The target is the plasmid stabilization system protein ParE from Sphingobacteriaceae.

Target sequence: MSLSIFYTPTAKETLTAVYSFIEGKFGRHSADKFLLKAERTIAVVGKQPFLFRASAIDTQIRIALVTKQCSLFYLVRDSSVHLLFFWDNRQEPI

Starting nanobody, numbered sequentially rather than by an antibody scheme: QWQLVESGGGLVQAGGSLRLSCTASGFTLSSGVTGWYRQTAGNEREWVAFILNNGSIIYADSVKGRFTISRDNAKNTVYLQMNSLKPEDTAVYYCATLLVENGLLQTYWGQGTPVTVSS

The predicted pose of the binder on its target:
Amino acid sequence: MSLSIFYTPTAKETLTAVYSFIEGKFGRHSADKFLLKAERTIAVVGKQPFLFRASAIDTQIRIALVTKQCSLFYLVRDSSVHLLFFWDNRQEPI
Amino acid sequence: QWQLVESGGGLVQAGGSLRLSCTASGFTLSSGVTGWYRQTAGNEREWVAFILNNGSIIYADSVKGRFTISRDNAKNTVYLQMNSLKPEDTAVYYCATLLVENGLLQTYWGQGTPVTVSS
């Protein structure tokens, strides 16, 4: 039984930004592998929302590892999961 | 030696504004994810806003449209502009930065700056 998954606008933007970063640096094949891992991680989060650790800061915010370099931050609500953003630590600051 | 120092808190009347600052030394804020968090007495800390290394921003629903997070990379400082303040915004506000160091996720916290919003 899976909770409903909702994307915030920032989650959509950051997923796209990480995909584009990987595609430009490492090619489309690598970006497609990342997207597949992201989709699998989102599915796991929907089925087991408490599998990944809570942030030390706010127990409602959890952090799922998509890859060694990219994390998904999400909130667990009563009947839903809200995706906050994807963070890849290799992306350059703006 | 690293530090995060918050400043700008104080007492303000409802409807007023404050600007909080969080300045880092010993590490670069823009290499990670920096957030503002707040805690009222007897309650858990709750998130307010994040700014990512690539400049992407997200706000908690309770502050959208009233608060603005920003970063000045040259000053190694993150700001939280708080407008249209309500008594419910009364809390100690903390700045925290999450970085990857030596393959591990590390969290750096400030000491907090108290904000009181009176009616």

All structures here were computed, so read every binding effect as a prediction, not a measurement.

## Round 1: CDR1 and CDR3

With G32R+L98I, the nanobody was predicted to grip ParE more loosely than the starting design did. Its G32 had only grazed target W87, while its L98 had rested against target I57 and F73. The variant had no reliable pose, so neither mutation could be singled out. The starting sequence remained the working design.

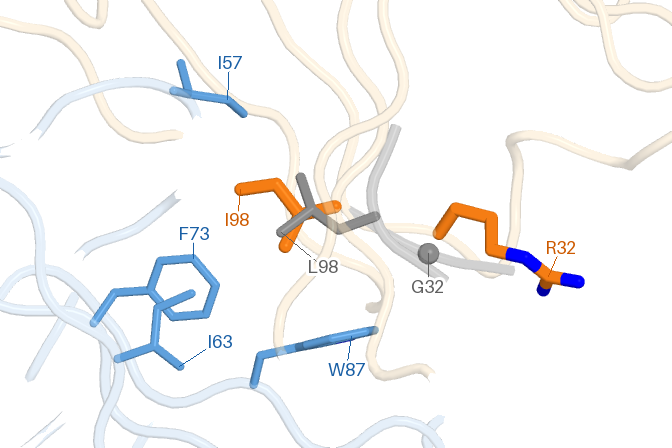
L98I and G32R overlaid on the earlier pose near target I57, I63, F73 and W87, with old side chains gray, new ones orange and target residues blue. Dashes in these pictures mark polar contacts in a single prediction; the text counts only contacts that most of the models share.

## Round 2: Position 54

The bottom line on N54S was poorer predicted binding. In CDR2, N54 had packed against target Q91. Serine may have been too short to keep that contact, but there was no trustworthy pose to check. N54 stayed.

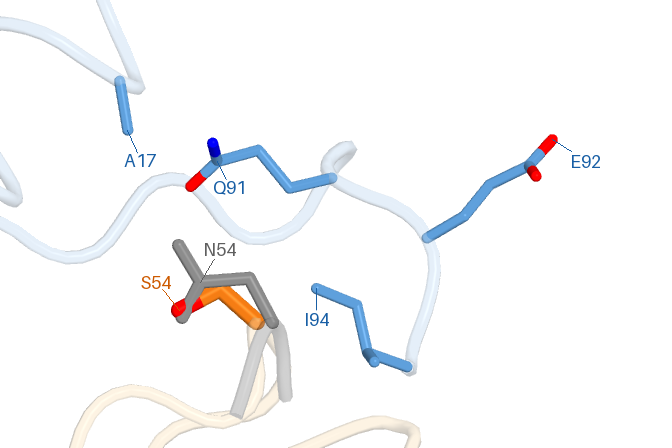
N54S overlaid on the earlier pose near target Q91, E92 and I94.

## Round 3: Charges across the CDRs

In this nanobody, G32D+F50R+N53D+L98K reduced predicted binding and was dropped. Binder F50 had packed against target I61 and F85, and binder N53 had hydrogen-bonded to target W87 and the backbone of Q91 and I94. No dependable pose emerged. Burying charges on a largely hydrophobic surface was probably costly, though their separate effects were unknown.

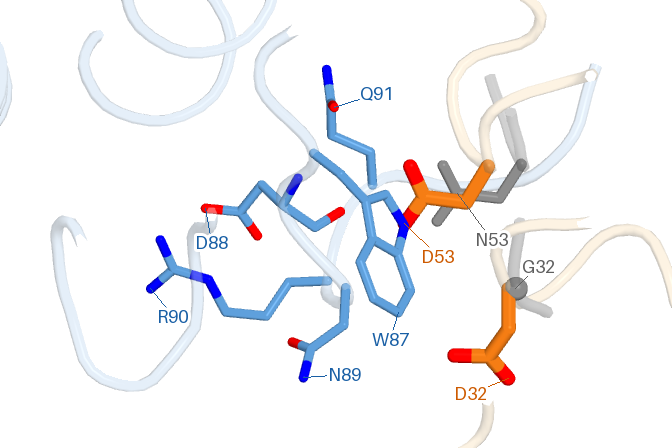
N53D and G32D overlaid on the earlier pose beside target W87 through Q91.

## Round 4: A pair in CDR2

Once L52H+N54L was made, the modelled hold on ParE was looser than the working design's. Binder L52 had sat against target F85 and W87, rings that may favor leucine over the more polar histidine. However, the amide beside target Q91 was removed too, and the variant could not be placed reliably. Neither mutation was kept.

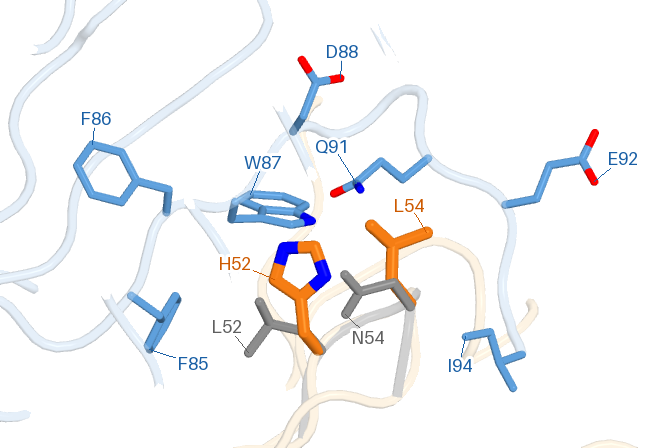
L52H and N54L overlaid on the earlier pose near target F85, W87 and Q91.

## Round 5: Position 107

For T107D, the verdict was improved predicted binding. Near the end of CDR3, threonine had packed against target I57, whereas aspartate formed a salt bridge with target R53. Binder N53 also gained a hydrogen bond to the backbone of target D88. Pairing a carboxylate with the arginine was apparently worth more than threonine's packing, and T107D entered the working design.

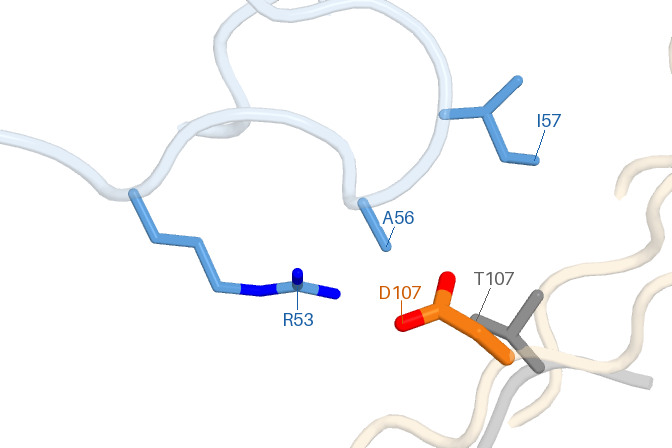
T107D with target R53, A56 and I57.

## Round 6: A pair in CDR3

In this background, L98M+V100N greatly boosted predicted binding. The flexible methionine kept leucine's contacts with target F73 and W87 and also reached I63. Asparagine preserved valine's packing against target W87 and N89, while hydrogen-bonding to the backbone of target K68 and, through its own backbone, to N89.

Elsewhere, binder G103 gained a backbone-to-backbone hydrogen bond with target K68, the backbone of binder L105 bonded to target R53, and binder F50 met target F73. CDR3 seemed to have gained polar anchors without sacrificing packing. Both mutations were carried forward, and the credit belonged to the pair.

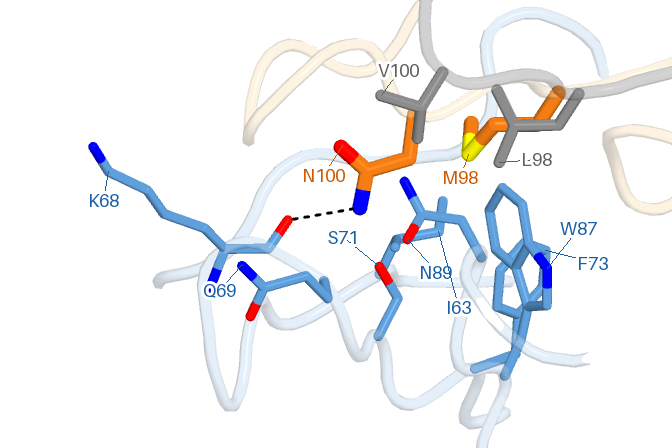
V100N and L98M with target I63, K68, F73, W87 and N89.

## Round 7: Position 58

With I58V, the nanobody was expected to hold ParE less tightly than the working design. This CDR2 isoleucine had touched target T8, T10, L84 and F85. Valine, a carbon shorter, reached only T10 and F85, suggesting that the extra reach mattered. I58 stayed.

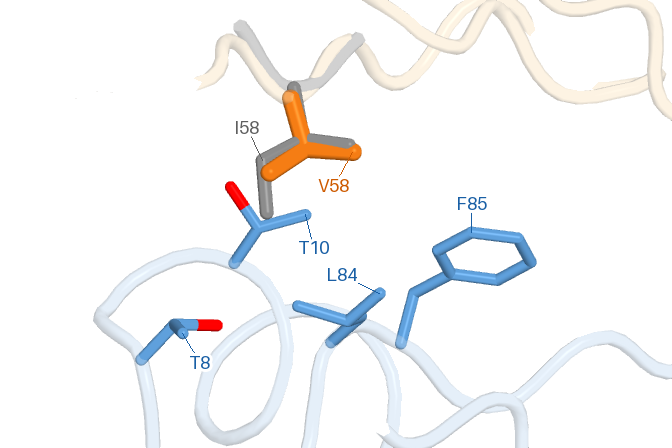
I58V with target T8, T10, L84 and F85.

## Round 8: CDR1 and CDR2

The upshot of S30N+V33Y+S56N+I58V was much poorer predicted binding. Binder S30 had contacted target P93, binder V33 had lain against target F85 and W87, and binder S56 had skimmed target T14. Tyrosine may have crowded the aromatic patch, and I58V had already been unfavorable alone, but without a credible pose the cause stayed open. The set was discarded.

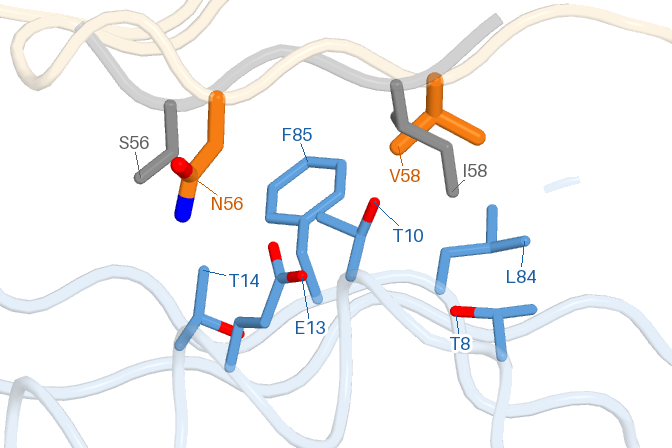
I58V and S56N with target T8, T10, T14, L84 and F85.

## Round 9: An aromatic at 58

In this binder, I58F sharply reduced predicted binding and was not kept. Like valine, phenylalanine retained target T10 and F85 but lost T8 and L84. Binder F50 also lost target F73, and the backbone of binder I57 lost its hydrogen bond to target T10. Binder N53 gained packing on target W87 and switched a hydrogen bond from the backbone of target D88 to that of N89. Since both smaller and larger residues fared worse, the site appeared to select for isoleucine's shape.

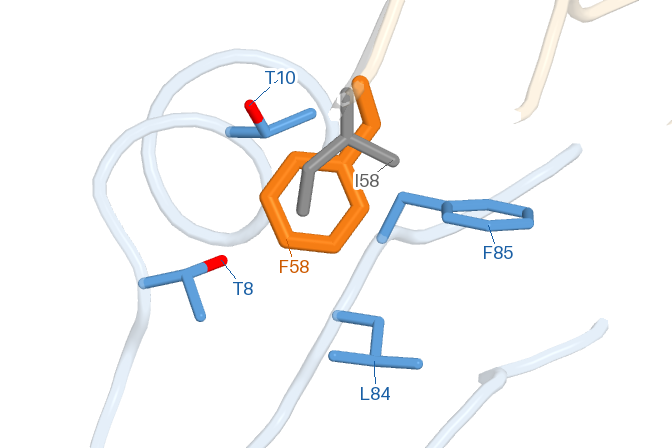
I58F with target T8, T10, L84 and F85.

## Round 10: CDR2 and CDR3

After N53S+N100L+E101R+L105P, the computed grip was far looser than the working design's, and the set was dropped. No convincing pose was found, leaving only the old contacts as clues. Serine might not reach target W87, D88 and Q91 as binder N53 had. Leucine's side chain cannot hydrogen-bond to target K68, and proline could disturb the binder backbone where L105 had bonded to target R53. Binder E101 had made no lasting contact.

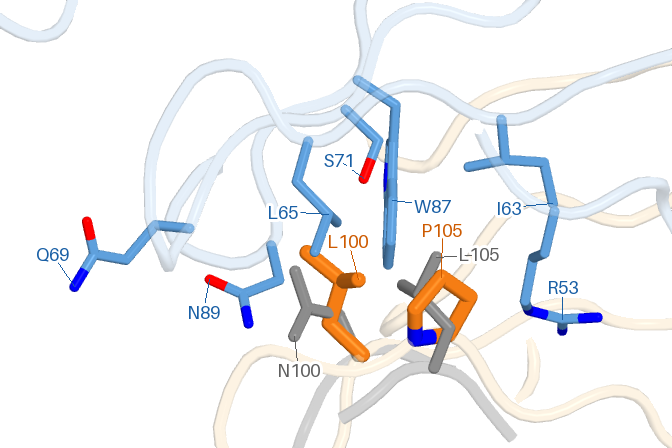
N100L and L105P with target R53, I63, L65, W87 and N89.

## Round 11: Position 52

The bottom line on L52N was far weaker predicted binding. Asparagine kept the contact with target F85 but lost W87. Binder N53 picked up packing on that tryptophan, yet lost its bond to the backbone of target Q91. Binder I57 lost its bond to target T10, and binder I58 no longer reached target T8. A polar group of about leucine's size seemed to unsettle much of CDR2, so L52 stayed.

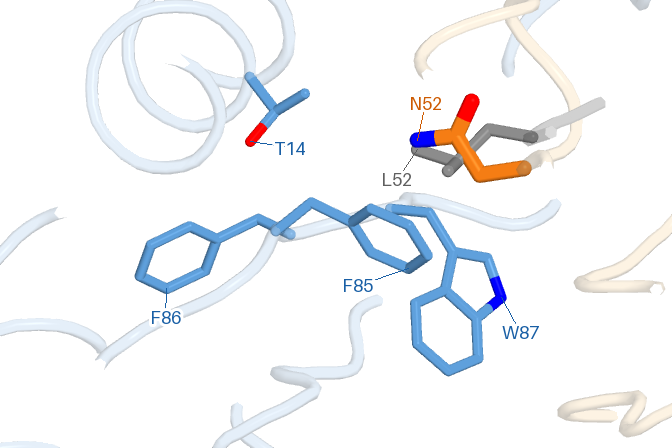
L52N with target T14, F85, F86 and W87.

## Round 12: Position 30

Here, S30H left predicted binding essentially unchanged. Histidine leaned on target P93 just as serine had, suggesting that this CDR1 position had room for a larger residue but little to gain from it. The working design kept serine.

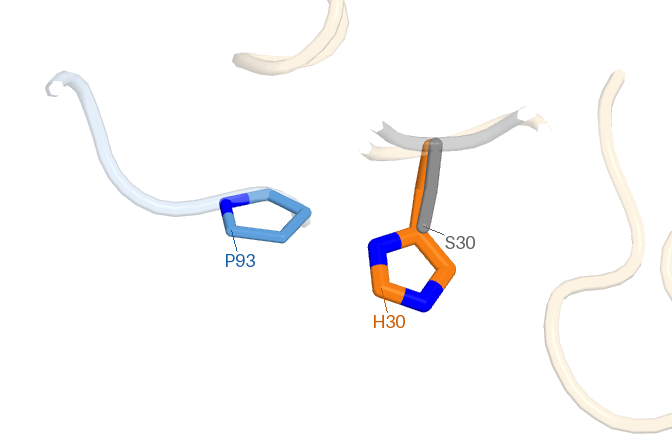
S30H with target P93.

## Round 13: An aromatic at 52

Once L52W was made, the nanobody was predicted to bind far more loosely than the working design. Leucine had fitted against target F85 and W87, whereas the tryptophan variant had no well-defined pose. The indole was probably too bulky. Together with L52N, this suggested a need for both hydrophobicity and moderate size, and L52 was retained.

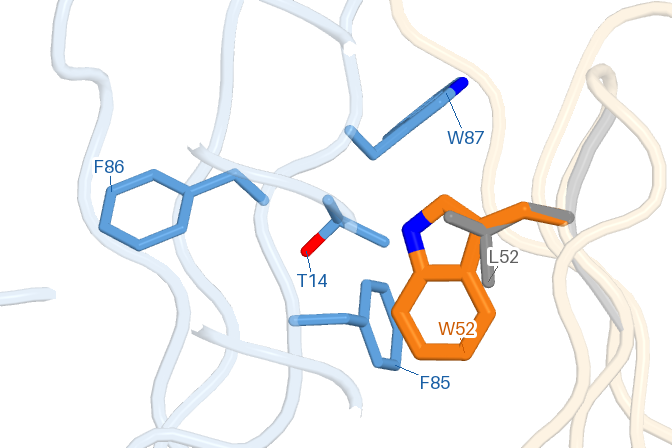
L52W overlaid on the earlier pose near target T14, F85, F86 and W87.

## Round 14: All three CDRs

The verdict on S31R+S56T+M98Y+Q106T was stronger predicted binding, and it became the working design. Binder Y98 kept methionine's packing with target I63 and F73, gave up W87, and both packed against and hydrogen-bonded to target S55. Tyrosine plausibly suited a hydrophobic patch with a polar rim.

The other new residues made only glancing contact: R31 with target W87, T56 with target T10 and T14, and T106 with target R53. Binder N53 gained packing on target W87 and a bond to the backbone of N89. Meanwhile, binder S30, I57 and I58 lost their contacts with target P93, T10 and T8, respectively. No variant isolated M98Y, so the gain belonged to the whole set.

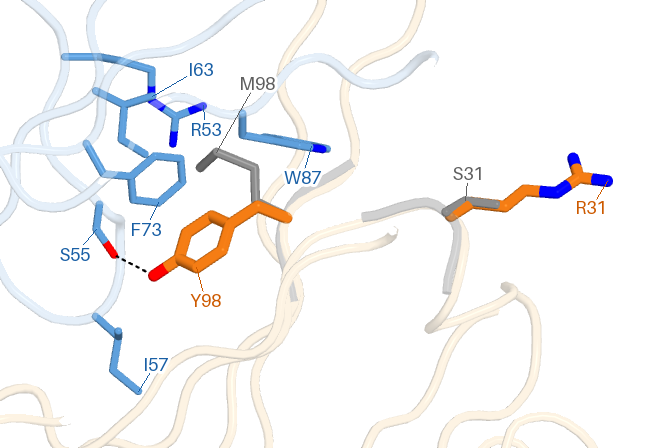
M98Y and S31R with target S55, I63, F73 and W87.

## Round 15: Along CDR3

In this design, N100V+E101R+T106G+D107T greatly reduced predicted binding and was rejected. Binder V100 packed against target W87 and N89 but lacked asparagine's hydrogen bonds to K68 and N89. Binder T107 merely brushed target S55, giving up the salt bridge to R53 and the contacts with A56. Binder R101 and G106 had no steady partners.

In the framework, Y37 lost its packing on target I57 and D58, and R45 its bond to the backbone of target I57, although Q39 and E44 gained contacts around target D58. Losing the polar anchors of CDR3 was a likely cause, consistent with rounds 5 and 6.

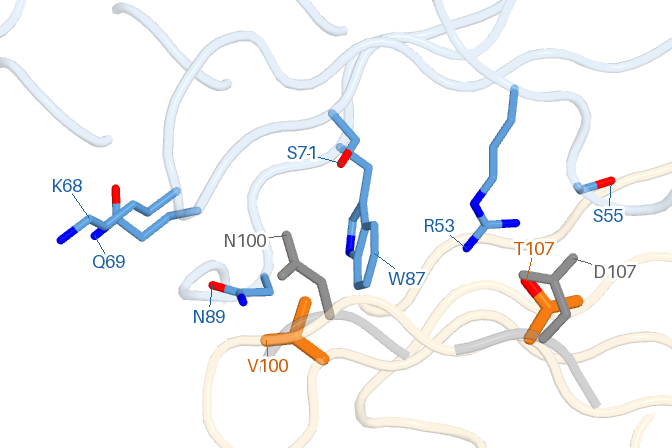
N100V and D107T with target R53, S55, K68, W87 and N89.

## Round 16: Position 58 and CDR3

With I58A+N100L+L105P+D107R, the modelled grip was much looser than the working design's. Binder A58 hardly reached target T10 and F85. Binder L100 packed against target Q69, W87 and N89 without hydrogen bonds, and binder P105 touched target I63 and L65 but lost R53 and W87. Binder R107 formed a salt bridge with target D58 in place of the one with R53, while framework Y37 and R45 lost contacts with target I57. The new bridge, and new CDR2 hydrogen bonds to target Q91 and I94, apparently could not compensate. The set was dropped.

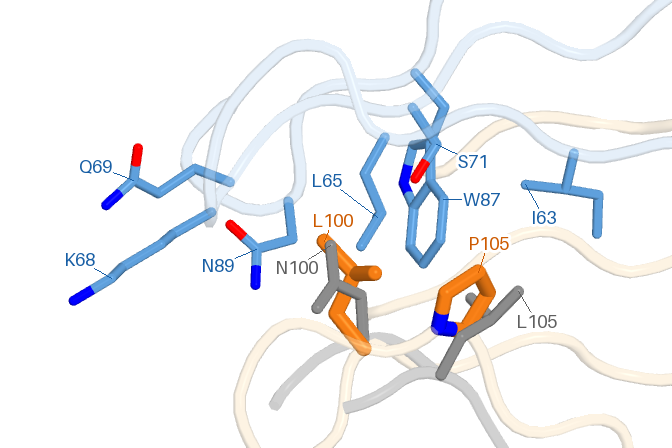
N100L and L105P with target I63, L65, K68, Q69, W87 and N89.

## What ParE wants from a binder

The best design came from round 14. It carried S31R+S56T+L98Y+V100N+Q106T+T107D and was predicted to bind far better than the start, with a confidently modelled interface.

Final sequence: QWQLVESGGGLVQAGGSLRLSCTASGFTLSRGVTGWYRQTAGNEREWVAFILNNGTIIYADSVKGRFTISRDNAKNTVYLQMNSLKPEDTAVYYCATYLNENGLLTDYWGQGTPVTVSS

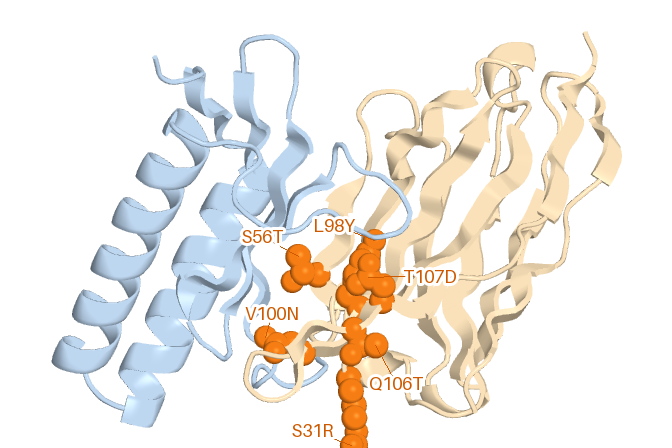
The whole final complex, with the target pale blue, the binder pale orange and the side chains that differ from the start as orange spheres.

The predictions favored closely fitting aliphatic side chains over the target's F85 and W87 patch, supplied by binder V33, L52 and I58. Next to these, binder N53 provided hydrogen bonds and binder N54 packed against target Q91. The unmutated framework also contributed, with W47 on target I61, L75 and L84, and Y37, R45 and Y94 around target I57.

In CDR3, the predictions favored packing combined with polar anchors. The clearest case was an acidic residue at 107 facing target R53. The best design also had tyrosine at 98 spanning target S55, I63 and F73, and asparagine at 100 bonding to target K68 and N89, though both arrived with other mutations. The backbones of binder G103 and L105 tied the loop to target K68 and R53.

The predictions argued against shrinking or enlarging binder I58, making L52 polar or bulky, and shortening N54 to serine. With less certainty, because the mutations came in groups, they also disfavored charges at binder positions 32, 50 and 98, a hydrophobic residue at 100, and proline at 105.